Side-chain substitutions in a minibinder against a bacterial DUF7079 protein

A methionine on a helix of the target, a bacterial DUF7079 domain-containing protein, lies at the center of the site, within reach of all three helices of the starting 63-residue minibinder. The complexes described here are models, and every binding outcome is predicted from them rather than measured.

Target sequence: MAESPSHIMLEETVKFPIRQAVWSALSDLFLDTDVTLHYPGIIRVCALSPYSLKELEHILYREVAPVCGPNLFDVCGEWAGFDEQWLKEQILLQLNNSPNLWQRMKQHLAERMFNDYLAPHWQLLSAQIHSRRNNTLADKL

Starting binder sequence: SEEERVRRAVLILARLNRRARRNGGLTPEEKAEFARAYRVFLRFLDESDPEAILLFVERHLRR

The two are predicted to dock like this:
């Protein structure tokens, strides 16, 4: 079981071109458009990342969704996608807090409100990420 | 009241989540409605003391 603590996000701000790419890819699930058009890019970025499926799920639900869910954009914002630098800054602000038990409870309540919104997307994406990784391994053998 | 407004927001979120499961997603208008209701709930969490939140959970968010 890959239970990496969020080592505060691979030492937070220092090592993160890969995590930043994953954040941006997953944020496409919150766009106003047909998000299935974004699935190939999401799958590619996530499959190439070093994160387990459980870690990717954590990144989606605990890092990206709390920032992007309340900011489902009006038409103009949704067409441009989330600004990558803004997204990084907001996620890092959230993660650099040291939440007490009460703040963690509030985070869980907020997460409950959109879990079912994300679940069908994540179920499909995680299966396809897994499949892509297996195909890449098979090609090398 | 504020509690009633938050309760309605949670009900909207529950309905839209059910529609998303059934339909494989939400329309743009439904996504906008979801976002507005979610912001109401987040504001409640941000502005309320712990006792008000726990009471709301007991009354409206039981399993």
């Amino acid at each position: 079981m890959a239970e990496s603590p969020s080592h505060i996000m691979l030492e937070e701000t220092v090592k993160f071109p890969i995590r930043q790419a994953v954040w941006s890819a997953l944020s496409d699930l919150f766009l106003d458009t047909d998000v299935t058009l974004h699935y190939p890019g999401i799958i590619r970025v996530c499959a190439l990342s070093p994160y387990s499926l459980k870690e990717l799920e954590h990144i989606l639900y605990r890092e990206v969704a709390p920032v992007c869910g309340p900011n489902l954009f009006d038409v103009c914002g949704e067409w441009a996608g989330f600004d990558e630098q803004w997204l990084k800054e907001q996620i890092l602000l959230q993660l650099n807090n040291s939440p007490n038990l009460w703040q963690r409870m509030k985070q869980h309540l907020a997460e409950r409100m959109f879990n079912d919104y994300l679940a069908p997307h994540w179920q499909l994406l995680s299966a396809q990420i897994h499949s892509r990784r297996n195909n890449t391994l098979a090609d090398k053998l | 009241s504020e509690e009633e407004r938050v309760r309605r927001a949670v009900l909207i979120l529950a309905r839209l989540n059910r529609r998303a499961r059934r339909n494989g997603g939400l329309t743009p208008e439904e996504k906008a409605e979801f976002a507005r209701a979610y912001r109401v709930f987040l504001r409640f969490l941000d502005e309320s003391d712990p006792e008000a939140i726990l009471l709301f959970v007991e009354r409206h968010l039981r399993r």

That methionine, Met113, belongs to a largely nonpolar surface running from Trp102 to Tyr117, with Lys106 and Asp116 providing charge. A stretch around Pro70 lies alongside. Substitutions are always in the binder, and each design is compared with the template, the best design up to that point.

(1) L42A/L45F alters two leucines of helix 2: Leu42 rests on target Pro70, and Leu45 lies against Lys106, Leu109 and Ala110. The pair is computed to be strongly unfavorable, and no reliable binding mode emerges. Alanine may leave a gap, or phenylalanine may crowd the target helix.

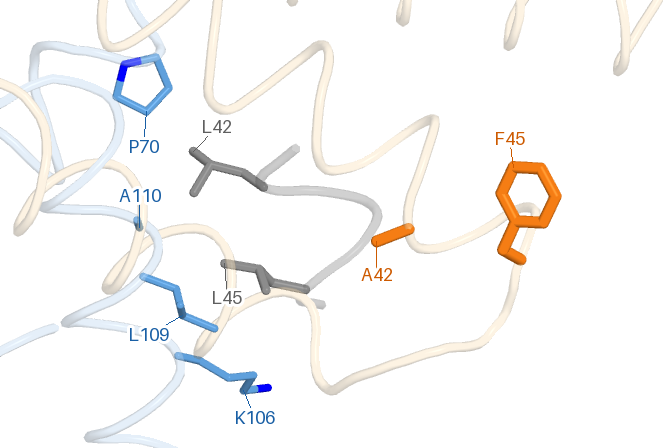
L42A/L45F, laid onto the earlier pose near target Pro70, Lys106, Leu109 and Ala110, with old side chains gray, new ones orange and target residues blue. These views use one predicted model apiece and draw its polar contacts as dashes; a bond that most other predictions lack is treated as absent in the text.

(2) R39H/L61E replaces Arg39, which grazes target Pro70 and Leu72, and Leu61, which contacts Met113 and hydrogen-bonds to Arg112 through its backbone. This design is computed to be unfavorable, with an uncertain placement. A carboxylate beside methionine is a plausible cost, although the histidine may contribute.

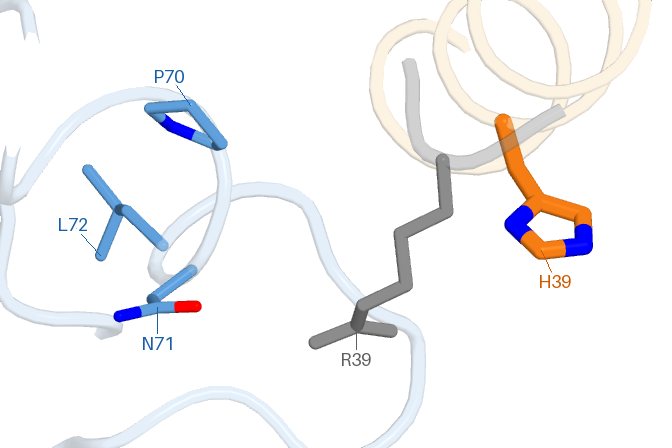
R39H beside target Pro70, Asn71 and Leu72.

(3) In N17V/F34Y, Asn17 starts out touching target Asp116 and hydrogen-bonding to the backbone of Met113 and Tyr117, while Phe34 meets Phe114 and Tyr117. The computed effect is very unfavorable, and the binder has no dependable position. Branched valine may fit poorly against the target helix, or the added hydroxyl may be buried without a partner.

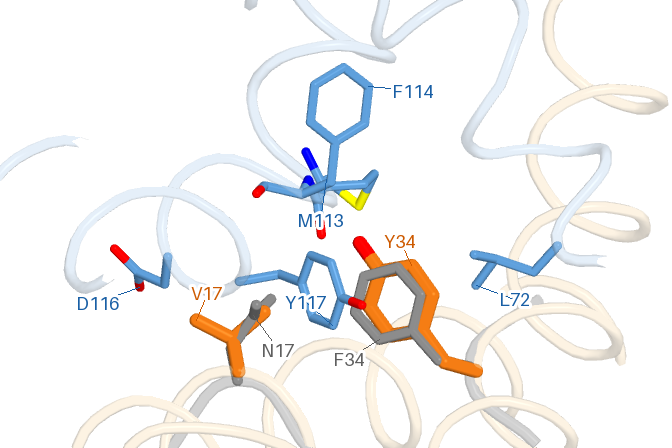
N17V/F34Y, laid onto the earlier pose near target Met113, Phe114, Asp116 and Tyr117.

(4) N17G/L61I removes the same hydrogen-bonding asparagine and exchanges the leucine on target Met113 for its isomer. Together they are computed to be favorable, and the design becomes the template. Gly17 only brushes Asp116, and Ile61 keeps Met113 without the bond to Arg112. The lost bonds are evidently dispensable; glycine may let the helices approach more closely, but its effect is not isolated.

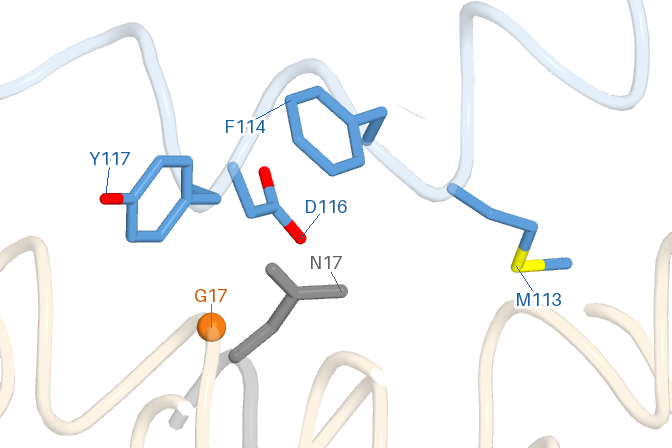
N17G beside target Met113, Phe114, Asp116 and Tyr117.

(5) R21K shortens the helix 1 residue that lies against target Asp116 and forms a salt bridge with it. Although the charge is conserved, the substitution is computed to be unfavorable. Lys21 makes only a glancing contact, suggesting that it lacks the reach and broad, flat end that serve arginine here.

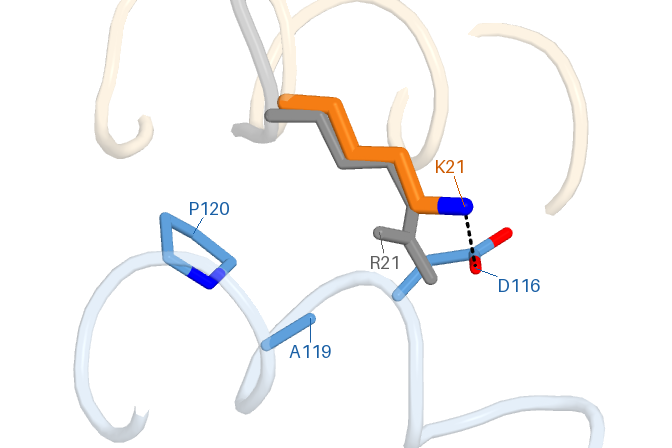
R21K near target Asp116, Ala119 and Pro120.

(6) L42Q puts an amide in place of the leucine on target Pro70. The result is computed to be unfavorable. Gln42 finds no lasting partner, and although binder Tyr38 picks up Pro70, it loses its hydrogen bond to the Ala110 backbone, while Ile61 leaves Met113. A nonpolar residue here probably helps seat its neighbors.

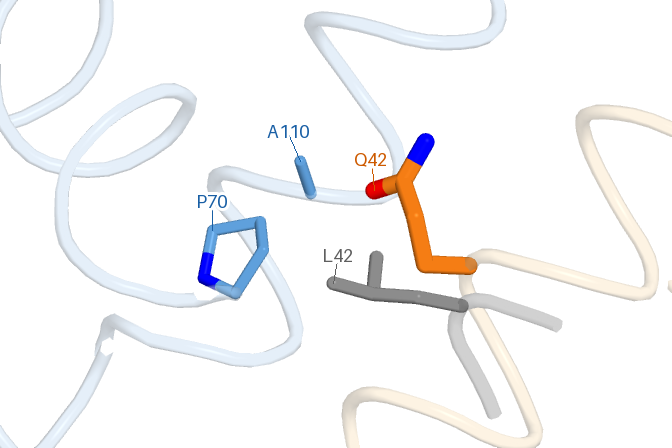
L42Q near target Pro70 and Ala110.

(7) A32Y/I61L enlarges Ala32, which skims target Phe73, and returns leucine to the position on Met113. Computed to be favorable, this design is the new template. Tyr32 still only skims Phe73, but Leu61 recovers its backbone bond to Arg112, Arg39 bonds to the backbone of Pro70, and Leu45 gains contact with Lys106. Better overall seating seems likely, with neither substitution separately creditable.

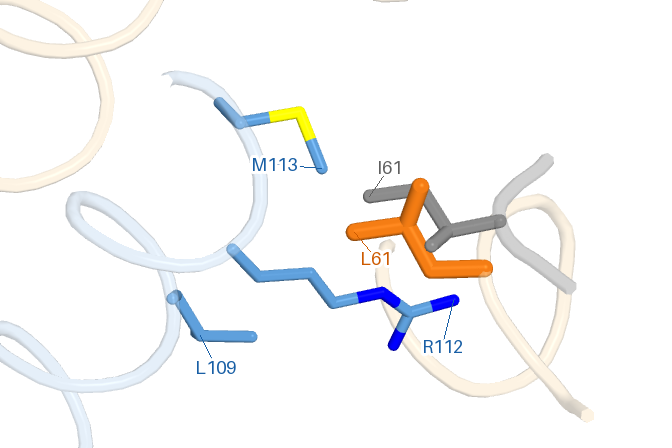
I61L beside target Leu109, Arg112 and Met113.

(8) R21I/K31R changes the arginine paired with target Asp116 and the lysine that touches Phe73 and bonds to the Thr33 backbone. The combination is computed to be highly unfavorable and yields no trustworthy complex. Isoleucine cannot form the salt bridge, and arginine may be too bulky for the lysine's place.

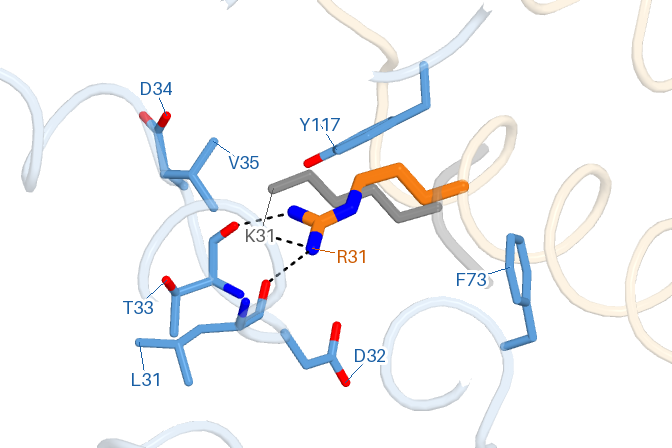
K31R near target Asp32, Thr33, Phe73 and Tyr117.

(9) L26M/L54M replaces the leucines lying on target Tyr117 and Trp102, respectively. These substitutions are computed to be unfavorable. Both methionines keep those partners, but binder Arg21 trades its close packing with Asp116 for Pro120, and Arg39 loses its bond to Pro70. The more flexible side chains may hold the binder less precisely.

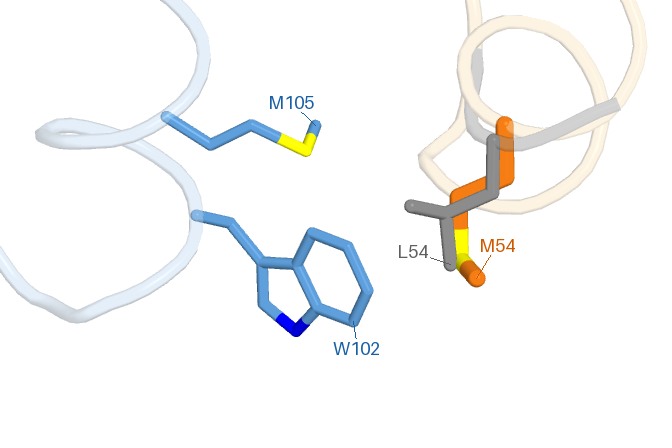
L54M beside target Trp102 and Met105.

(10) L26Y/F41L adds a ring at Leu26, next to target Tyr117, and removes one at Phe41, which covers Leu109 and Met113. The outcome is computed to be markedly unfavorable, leaving the binding mode unresolved. Leucine may underfill the central patch, or tyrosine may be too large for the binder's loop.

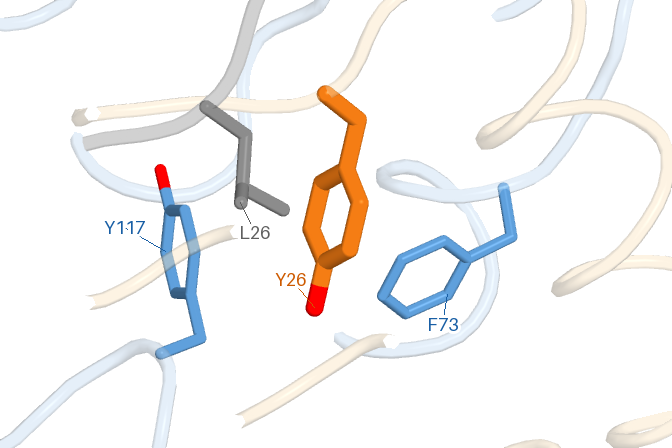
L26Y near target Phe73 and Tyr117.

(11) R21Y exchanges the arginine salt-bridged to target Asp116 for an aromatic residue. It is computed to be strongly favorable and is carried into the template. The binder shifts: Tyr21 lies against Pro120 and His121, Arg18 takes over the salt bridge, and Ala20 meets Tyr117. Binder Leu26 and Phe34 leave Tyr117, and Lys31 releases Thr33. The ring probably supplies a broad surface suited to proline and histidine, while Asp116 still has a partner.

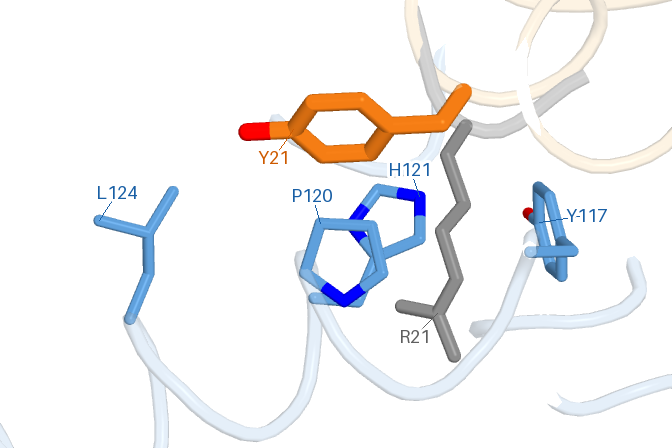
R21Y, with the old binder laid onto the new pose, near target Tyr117, Pro120, His121 and Leu124.

(12) L45I moves the branch point of the side chain spanning target Lys106, Leu109 and Ala110. The substitution is computed to be unfavorable. Ile45 retains Lys106 and Leu109 but misses Ala110, so shape appears to matter here as well as hydrophobicity.

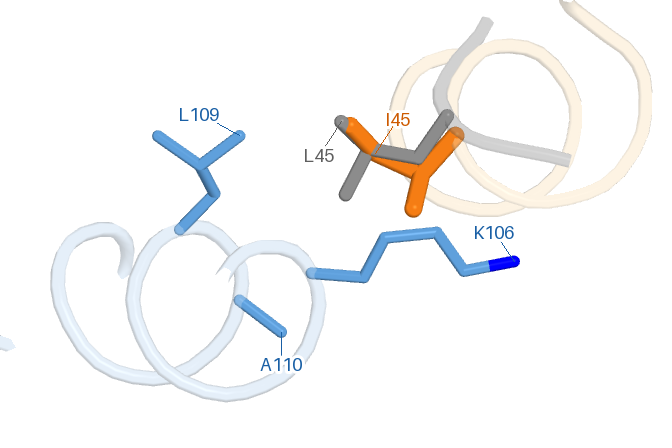
L45I beside target Lys106, Leu109 and Ala110.

(13) F34L/L45V shrinks both Phe34, now against target Phe73 and Phe114, and Leu45, on Lys106, Leu109 and Ala110. A large unfavorable effect is computed, with no well-defined complex. Both nonpolar patches are probably left underfilled, though their shares of the loss cannot be separated.

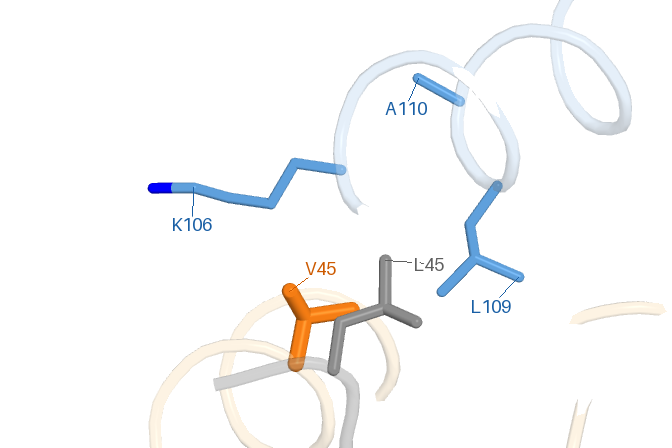
L45V near target Lys106, Leu109 and Ala110.

(14) F41N/L42S introduces small polar residues at Phe41, over target Leu109 and Met113, and at Leu42, now just touching Ala110. This design is computed to be very unfavorable, and its placement is unreliable. Asparagine and serine offer little to a nonpolar surface and may also destabilize helix 2.

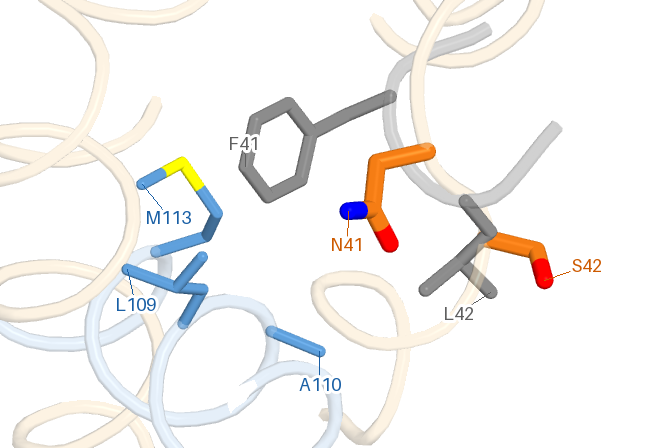
F41N/L42S, laid onto the earlier pose near target Leu109, Ala110 and Met113.

(15) A35Y/L45P replaces the alanine against target Phe73 and the leucine on Lys106, Leu109 and Ala110. The pair is computed to be severely unfavorable, with no credible binding mode. Proline is likely to disrupt helix 2, and tyrosine may not fit where a methyl group already reaches the target.

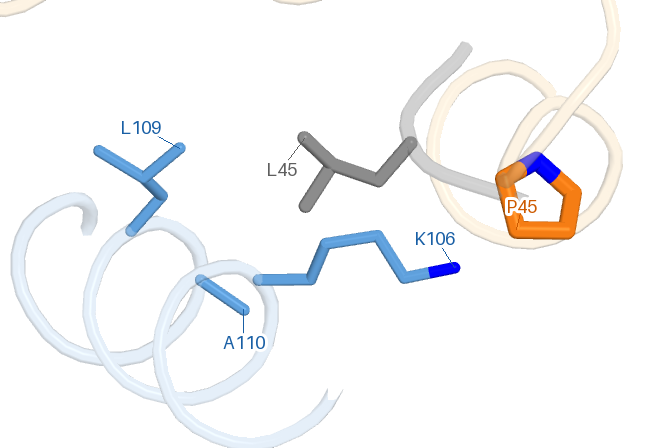
L45P, laid onto the earlier pose near target Lys106, Leu109 and Ala110.

(16) P50S/L54I acts on helix 3, where Pro50 touches target Trp102 and Leu54 touches Trp102 and Met105. The design is computed to be about neutral, and the template stays. Ser50 keeps Trp102, Ile54 only brushes Met105, and binder Ile53 gains Lys106. This end of the interface seems able to redistribute its contacts.

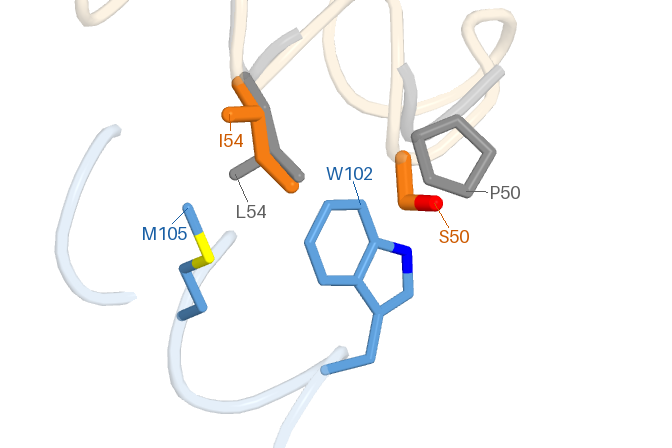
P50S/L54I beside target Trp102 and Met105.

(17) L26Y/K31R changes Leu26, now grazing target Leu72, and Lys31, which forms a salt bridge with Asp32, lies along Phe73, Asp74 and Val75, and bonds to the Asp74 backbone. The computed result is strongly unfavorable. Yet Tyr26 contacts Leu72 and Tyr117, and Arg31 keeps the salt bridge and bonds to the backbone of Asn71, Leu72 and Asp74, though it loses Val75. These contacts do not explain so large a loss.

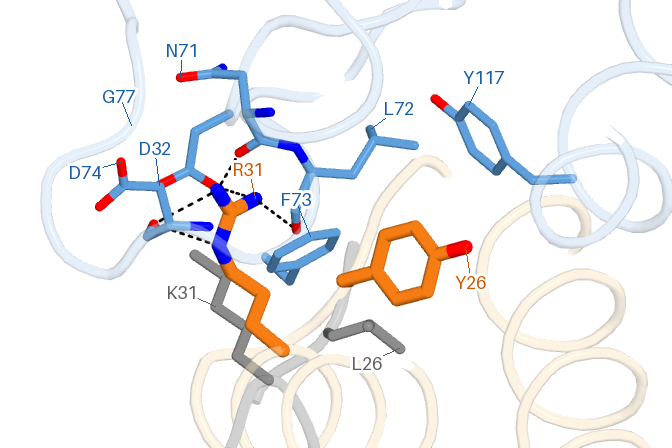
L26Y/K31R near target Asp32, Asn71, Leu72, Phe73, Asp74 and Tyr117.

(18) A14K/R18I replaces Ala14, at the fringe of target Asp116, and Arg18, its salt-bridge partner. The exchange is computed to make little difference and is not retained. Lys14 assumes the salt bridge as Ile18 all but loses contact, suggesting that the charge can come from either turn of helix 1.

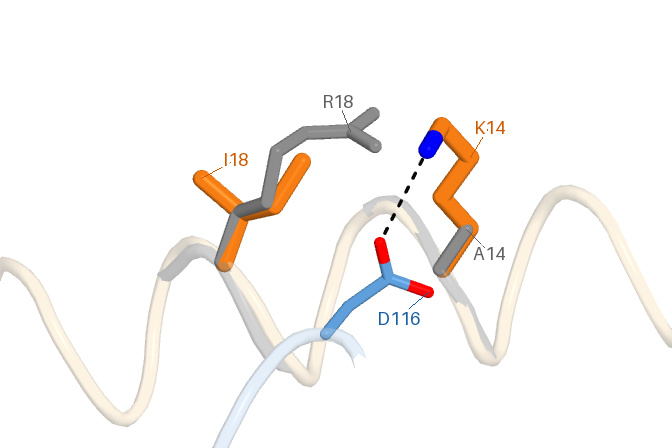
A14K/R18I beside target Asp116.

The best design overall is design 11, which carries N17G/R21Y/A32Y relative to the start. Its predicted binding is far more favorable than that of the starting binder, and its interface is modeled with confidence.

Final binder sequence: SEEERVRRAVLILARLGRRAYRNGGLTPEEKYEFARAYRVFLRFLDESDPEAILLFVERHLRR

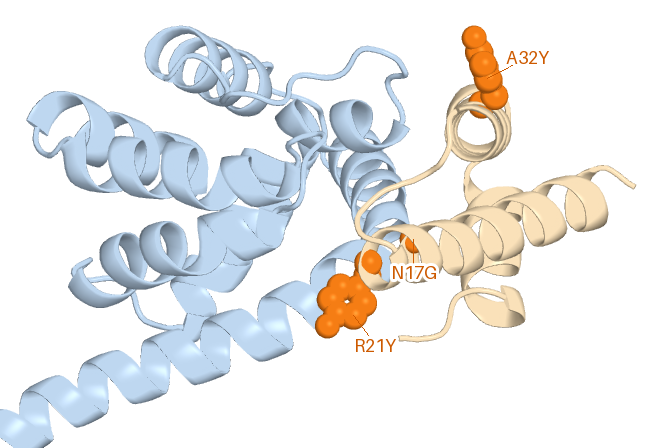
The final complex, with the target pale blue, the binder pale orange and side chains that differ from the start as orange spheres.

The predictions favor a binder that covers the target's helical face with closely fitted nonpolar side chains. Binder Val10, Leu13, Tyr38 and Phe41 surround Met113, while Phe34, Ala35 and Tyr38 meet Phe73, with both rings also reaching Phe114. Position 45 does best as leucine, spanning Lys106, Leu109 and Ala110, and helix 3 covers Trp102 and Met105 with some latitude. The clearest gain comes from tyrosine at position 21, against Pro120 and His121. For the target's acidic residues, the favored designs supply a positive charge to Asp116, from position 18 or 14, and Lys31 to Asp32.

The predictions disfavor lysine at 21, glutamine at 42 and isoleucine at 45, each tested alone. On the weaker evidence of paired substitutions, they also argue against smaller or more polar residues at 34 and 41, tyrosine at 26, arginine at 31, glutamate at 61 and proline within helix 2.